Designing a minibinder for an ACT domain-containing protein from Alphaproteobacteria

Target sequence: MTAFLGASPVSNYQIVSCFSVSAAVDPSVMPRVMAVFAQLGFVPDKWYSTIDGLDGDKLIIDIQMGGLNGSQAEHLAQSIRQIVQVDTVLTSEKRPLATLAHD

Starting binder: MKRRFKFYIEFGNLLGGPLPASEKLQRLLSAIWEFIAKFMMFPSPESEEEFEKEIDKLAEELGFSEEEKKEVKEFVKELLEGAIEFTKEFEKEQ

Computed backbone of the complex, before any changes:
Amino acid sequence: MTAFLGASPVSNYQIVSCFSVSAAVDPSVMPRVMAVFAQLGFVPDKWYSTIDGLDGDKLIIDIQMGGLNGSQAEHLAQSIRQIVQVDTVLTSEKRPLATLAHD
Amino acid sequence: MKRRFKFYIEFGNLLGGPLPASEKLQRLLSAIWEFIAKFMMFPSPESEEEFEKEIDKLAEELGFSEEEKKEVKEFVKELLEGAIEFTKEFEKEQ
């Protein structure tokens, strides 16, 4: 399996989808966001949640997951936005080392 | 000033490996993920014990070694501790 460029494993040039969620502080938000991923059989690579230290009135959830295409990432983001306590979902992409190594 | 609590999961380090995970590791991670989501929605001592028991049973069924199962148990315990601490933050000032 080494006859072609890179097989499809995402480790060499994986685009990492990043989701930055801002929501009301409510105990149901985190499990509901987790369930969005679980329903599709997705497991995030990294998950970080905190309560905003100013006034403590925002739940921030930062999620990273590689291997999603643009349609999948958009679907996840829209599903999270449907949660009533969620204020915003910002999406971005990270490109790993392979981009640097080109030149 | 109120304490800042963090809830952090990094599945990429479990069992020494980033993606792509083996099929058996993927099944284990999915089970852990589903269970922690359910636990955080309905936390209880019974569901905490069930989580640990079910994950240990699944790791045995999937054929993980004793060392690998030990690492999984430690990960699950840390994950549960973090989830419990974070959940208490919402119940706090009661």

All structures and outcomes here are computed rather than measured, so real binding may differ.

1. Problem: How does the starting binder, our first baseline, respond to N13D in a loop and F90L in helix 3? Solution: The mutant scores about level, and neither swap is kept. Leu90 retains Phe90's contacts with target Val25, Pro27 and Leu59, trading Asp26 for Ile51, while Asp13 only grazes target Met1. This largely nonpolar patch apparently does not require an aromatic ring.

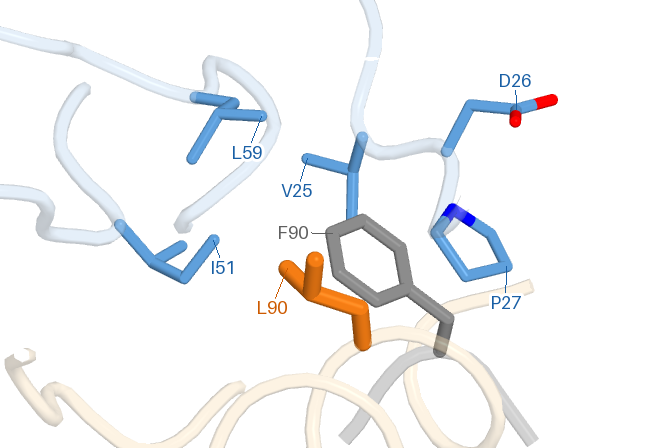
F90L beside target Val25, Asp26, Pro27, Ile51 and Leu59, with the old side chain gray, the new one orange and the target blue. Dashes in these pictures mark polar contacts in a single prediction; the text counts only contacts that most of the models share.

2. Problem: What follows from F7L in the binder's strand and E89D in helix 3? Solution: The mutant scores far below the baseline, with no reliable placement. Phe7 lay against target Met30, Met34, Trp47 and Ser49, and Glu89 against target Ile51. Both replacements are smaller and may leave gaps, but either could be responsible.

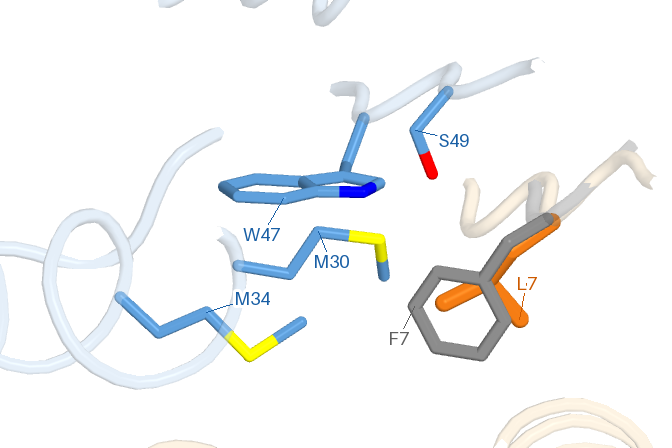
F7L with target Met30, Met34, Trp47 and Ser49.

3. Problem: How does the loop swap R4L fare with F90M? Solution: It greatly underperforms in silico, and its binding position is uncertain. Arg4 only brushed target Ile51, whereas Phe90 covered the patch around target Pro27. Flexible methionine may fill that patch less well than phenylalanine or leucine, though R4L cannot be excluded.

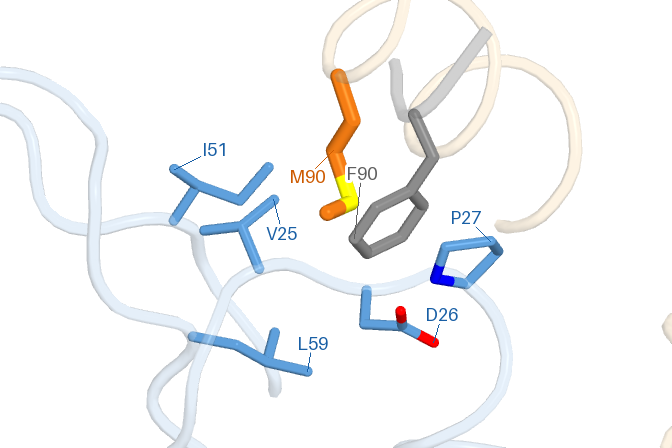
F90M, overlaid on the earlier pose, near target Val25, Pro27, Ile51 and Leu59.

4. Problem: What happens when A37I in helix 1 accompanies F90L? Solution: Predicted affinity is higher, and this mutant becomes the baseline. Ile37 offers target Met34 more nonpolar surface than alanine did, and binder Ile36 now meets that methionine too. Leu90 rests against target Val25, Pro27 and Ile51. Since F90L made little difference alongside N13D, A37I is the likelier contributor, although it is not tested alone.

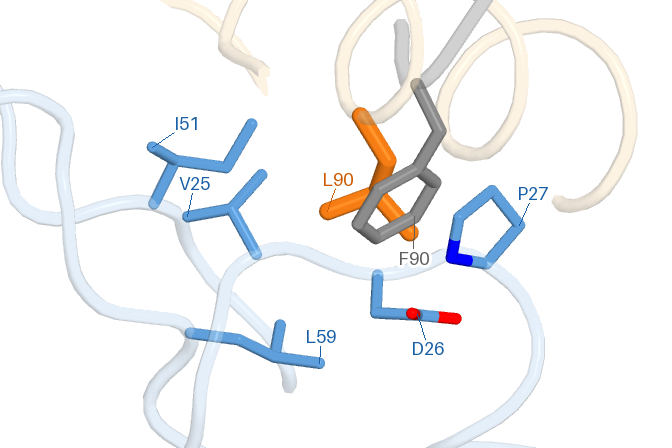
F90L among target Val25, Asp26, Pro27, Ile51 and Leu59.

5. Problem: What is the effect of E10I in the strand and E23I in helix 1? Solution: The mutant falls far below the baseline, and no dependable complex emerges. Binder Glu10 formed a salt bridge with target Lys46, which isoleucine cannot do. Glu23 had no lasting contact, making the lost charge pair the more direct, though unproven, explanation.

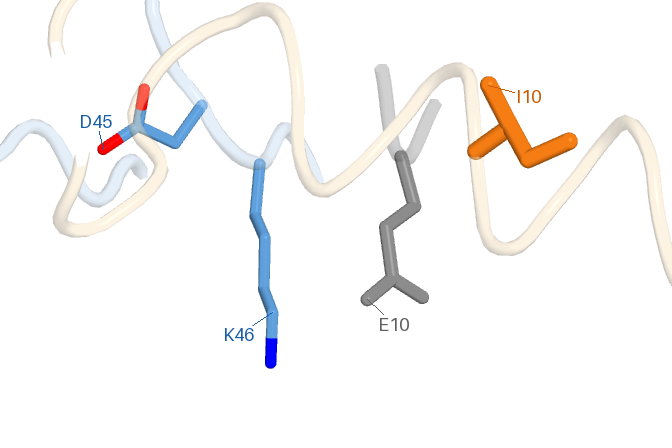
E10I, overlaid on the earlier pose, beside target Asp45 and Lys46.

6. Problem: Do E23Q and the helix 3 swap E91K change the prediction? Solution: The mutant roughly ties with the baseline, which stays. Binder position 23 remains clear of the target, and Lys91 touches target Pro27 as Glu91 did. That contact probably uses the side chain's carbon stem, leaving its charge unimportant.

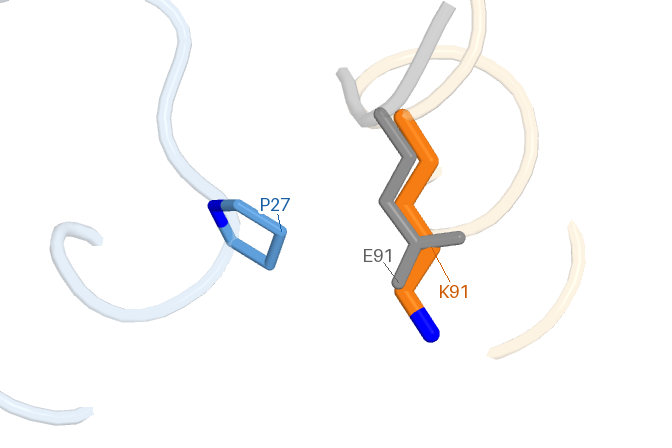
E91K next to target Pro27.

7. Problem: How do the strand swaps F7Y and E10D compare with the baseline? Solution: Predicted affinity is much lower, and the pose is unresolved. Tyrosine adds a hydroxyl where Phe7 met nonpolar target Met30 and Trp47. Aspartate keeps Glu10's charge but may be too short to reach target Lys46. Either conservative change could explain the drop.

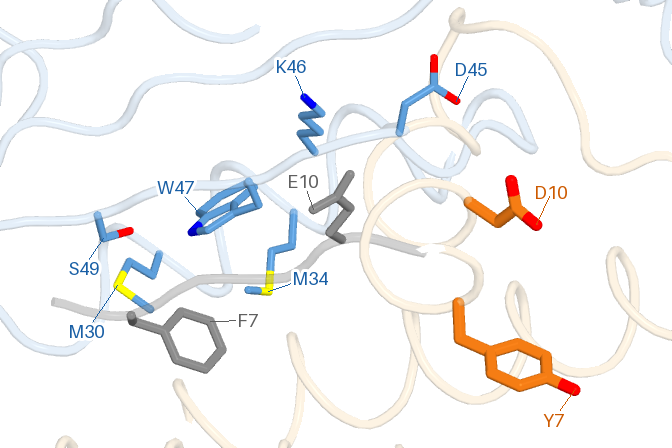
F7Y and E10D, overlaid on the earlier pose, with target Met30, Lys46 and Trp47.

8. Problem: What comes of pairing F7W with M41Y in helix 1? Solution: The mutant underperforms heavily in silico and cannot be placed with confidence. Tryptophan may crowd the space Phe7 occupied by target Met30 and Trp47. Tyrosine is likewise bulkier than Met41, which leaned on target Pro31, so crowding is possible at both sites.

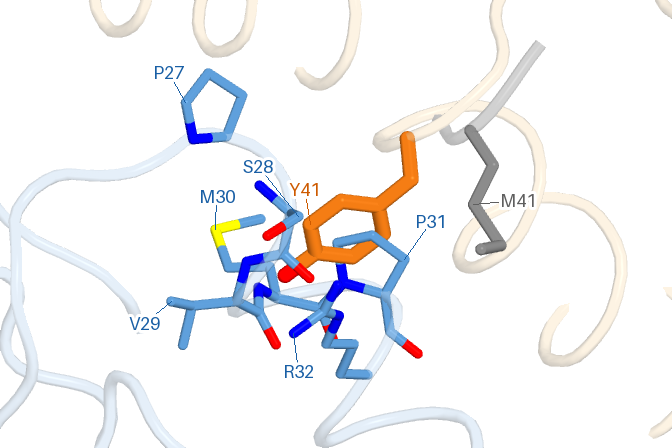
M41Y, overlaid on the earlier pose, near target Met30, Pro31 and Arg32.

9. Problem: And if F7W is paired with I36T in helix 1? Solution: This mutant also scores far below the baseline, without a trustworthy pose. Threonine is smaller and more polar than Ile36, which touched target Met34. Still, leucine, tyrosine and tryptophan at binder position 7 all accompany large losses, suggesting a close fit for phenylalanine even though no swap is isolated.

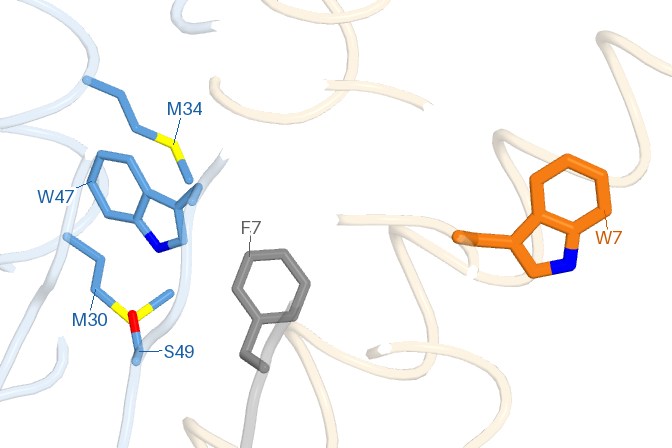
F7W, overlaid on the earlier pose, with target Met30, Met34, Trp47 and Ser49.

10. Problem: Where do F11Y, just after the strand, and Q26E in helix 1 leave the design? Solution: Predicted affinity is far lower, with the binding mode in doubt. Phe11 lay against target Val43 and made a backbone hydrogen bond with target Asp45, while Gln26 only skimmed target Leu5. An added hydroxyl may suit that valine's surroundings poorly, but the new charge could also matter.

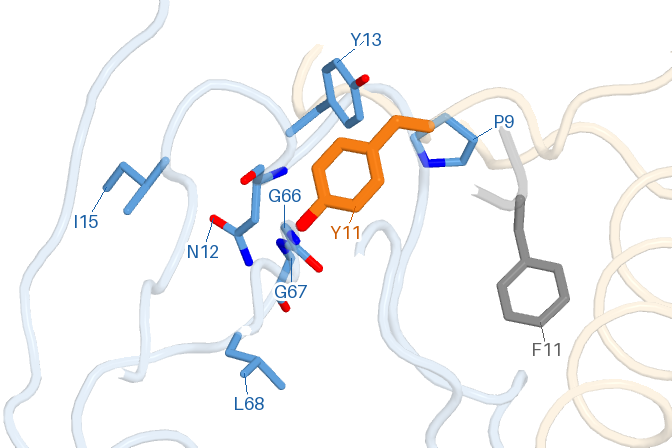
F11Y, overlaid on the earlier pose, near target Pro9, Asn12, Tyr13 and Ile15.

11. Problem: How does helix 1 take E23L and M40I? Solution: The mutant scores far below the baseline and docks differently. Met40 spanned target Met30, Pro31 and Met34, whereas Ile40 meets target Ile51. Leu23 now touches target Gly41 and Val43. Branched isoleucine may lack methionine's reach, and the new leucine may encourage another arrangement.

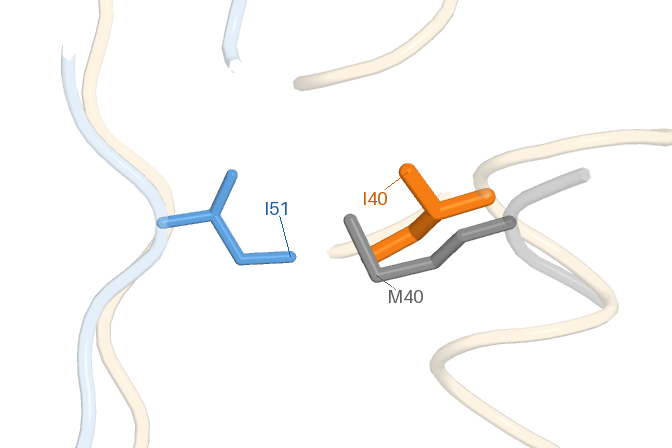
M40I by target Ile51, with the old binder superimposed on the new pose.

12. Problem: What do two aspartates, M41D and E89D, do? Solution: The mutant underperforms by a wide margin in silico, and its placement is unreliable. Short, charged aspartate probably covers target Pro31 less well than Met41 did. Glu89 had only a marginal contact with target Ile51, but E89D also featured in mutant 2 and remains a suspect.

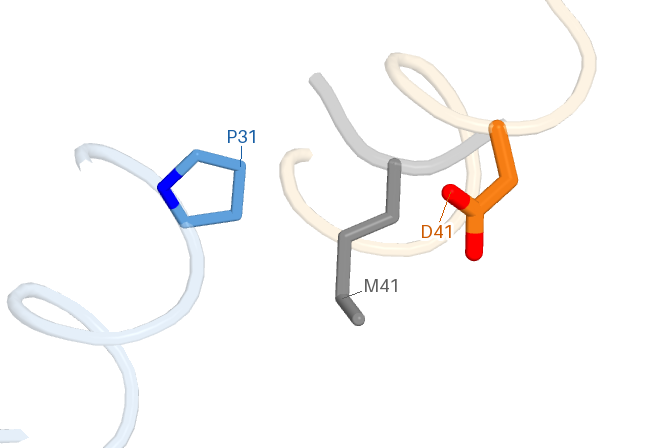
M41D beside target Pro31.

13. Problem: What results from F5R, just before the strand, and E91I? Solution: The mutant outperforms the baseline in silico, and both swaps carry forward. Phe5 made a backbone hydrogen bond to target Thr50. Arg5 lies along target Ile51 and hydrogen-bonds to its backbone, plausibly extending the strand pairing. Ile91 touches target Pro27 more lightly than Glu91, and binder Glu10 loses its salt bridge. The new contacts point toward Arg5 without isolating it.

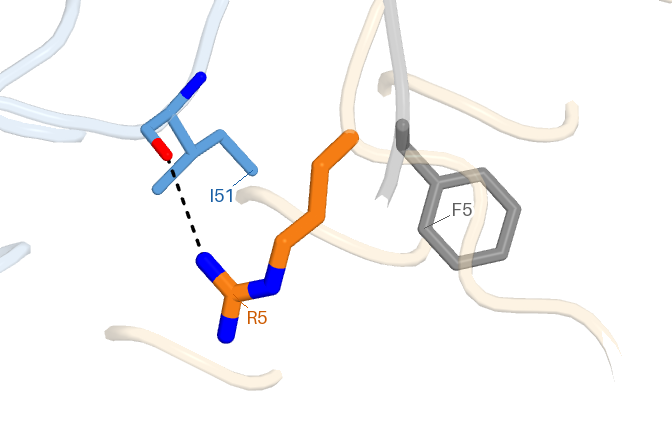
F5R alongside target Ile51.

14. Problem: How do K6E in the strand and W33F in helix 1 perform? Solution: The mutant scores above the baseline and replaces it. Lys6 touched target Thr50, while Glu6 contacts and hydrogen-bonds to target Tyr48. Phe33 gives up tryptophan's hydrogen bond to the target Met34 backbone and its contact with target Trp47, but reaches target Phe37. Binder Gly12 also gains a backbone bond with target Asp45. The smaller ring may let the strand settle, though the credit cannot be divided.

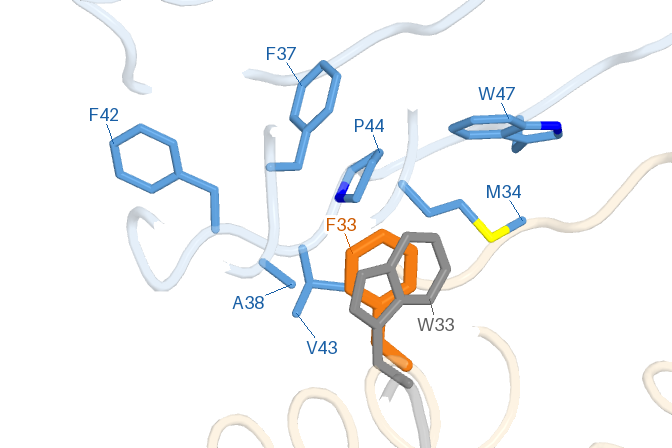
W33F among target Met34, Phe37, Ala38, Val43, Pro44 and Trp47.

15. Problem: What happens with G16L in a loop and L29S in helix 1? Solution: Predicted affinity is much lower, and the binder shifts. Position 16 has no steady target contact in either form, and Ser29, like Leu29, only grazes target Val43. These contacts do not explain the loss; the binder's own fold may be disturbed.

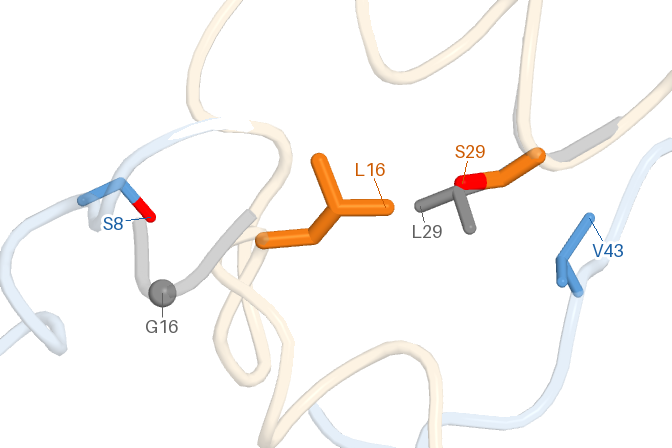
L29S and G16L with target Ser8 and Val43.

16. Problem: How does the loop swap S22P combine with F86I in helix 3? Solution: The mutant lands far below the baseline. Phe86 reached target Met30, Ser49, Thr50, Ile51 and Leu59, but Ile86 retains only Met30 and Ser49. The broad ring seems necessary to fill this site, although Pro22, away from the interface, could also strain the binder.

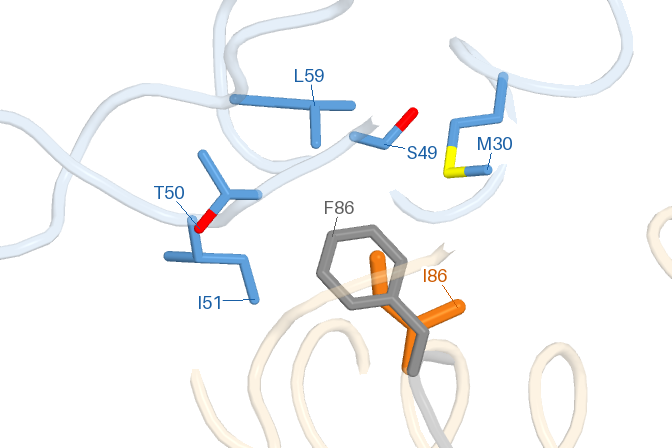
F86I with target Met30, Ser49, Thr50, Ile51 and Leu59.

17. Problem: What is the effect of I36L with T87M in helix 3? Solution: Predicted affinity is essentially unchanged, and neither swap is adopted. Leu36 meets target Met34 more fully than Ile36, while Met87, like Thr87, merely brushes target Pro27. Extra contact at these margins apparently adds little.

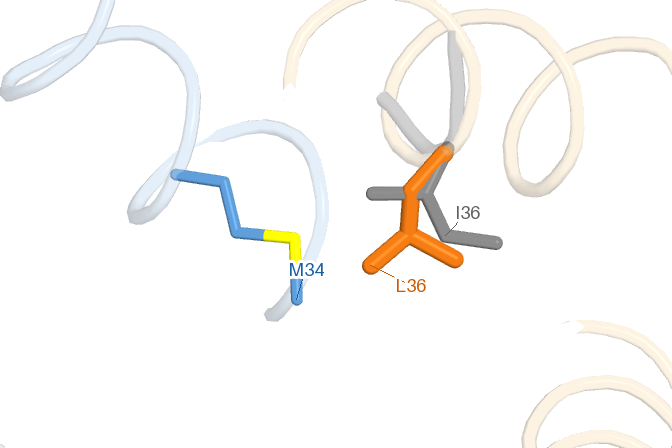
I36L against target Met34.

18. Problem: How do I9M in the strand and E93V in helix 3 fare? Solution: The mutant greatly underperforms in silico, with a shifted pose. Ile9's backbone paired with target Trp47, whereas Met9 just skims target Val25. Val93 loses Glu93's contacts with target Val25 and Ile51. Branched isoleucine may hold the strand in shape better than methionine, and valine may be too short.

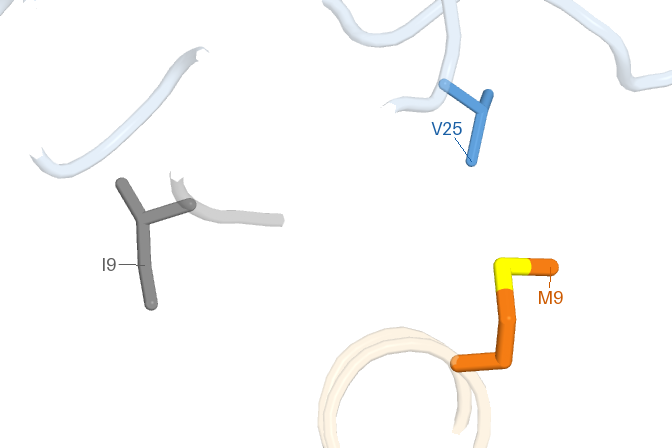
I9M near target Val25, with the old binder superimposed on the new pose.

19. Problem: What follows from M41E and E93L? Solution: The mutant scores on a par with the baseline, which is retained. Glu41 still touches target Pro31, and Leu93 keeps target Ile51 while losing Val25. Compared with the earlier aspartate and valine, these longer side chains suggest that reach matters more than charge here.

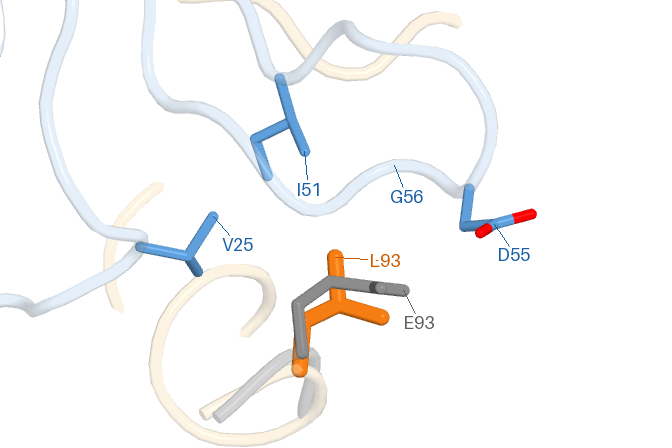
E93L near target Val25, Ile51, Asp55 and Gly56.

The best design overall is mutant 14, carrying F5R, K6E, W33F, A37I, F90L and E91I. It scores far above the starting binder, with a confidently predicted interface.

Final binder: MKRRREFYIEFGNLLGGPLPASEKLQRLLSAIFEFIIKFMMFPSPESEEEFEKEIDKLAEELGFSEEEKKEVKEFVKELLEGAIEFTKELIKEQ

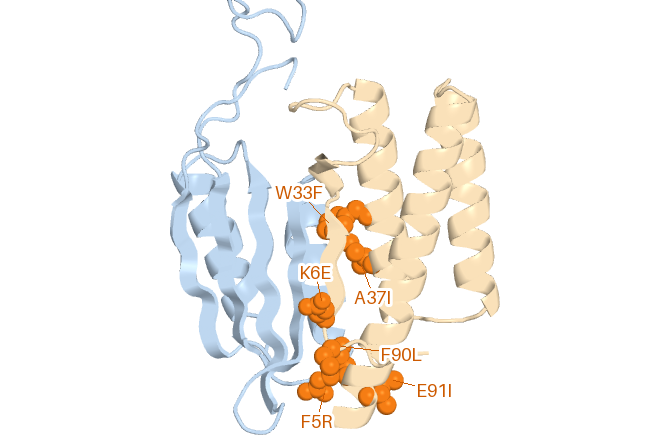
The final complex, with the target pale blue, the binder pale orange and side chains that differ from the start shown as orange spheres.

The predictions favor a binder whose residues 5 to 12 pair, backbone to backbone, with the target stretch from Asp45 to Ile51. Along it, they favor Arg5 beside target Ile51, Glu6 bonding to Tyr48, Phe7 against Met30 and Trp47, a branched Ile9, Glu10 near Lys46 and Phe11 against Val43.

Around that strand, they favor nonpolar side chains of fitting size. Binder Phe33, Ile37 and Met40 cover the target helix around Met34, Phe86 spans target Met30, Ile51 and Leu59, and Leu90 meets target Val25 and Pro27. Binder positions 41 and 93 appear to accept charged or nonpolar residues of sufficient reach, and position 91 is tolerant.

Although every swap was tested with a partner, the predictions argue against resizing Phe7, shrinking Phe86, adding hydroxyls at 7 or 11, and replacing Ile9, Glu10 or Met40. They also advise caution with shorter side chains at 41, 89 and 93, and with swaps that might disturb the binder's own fold.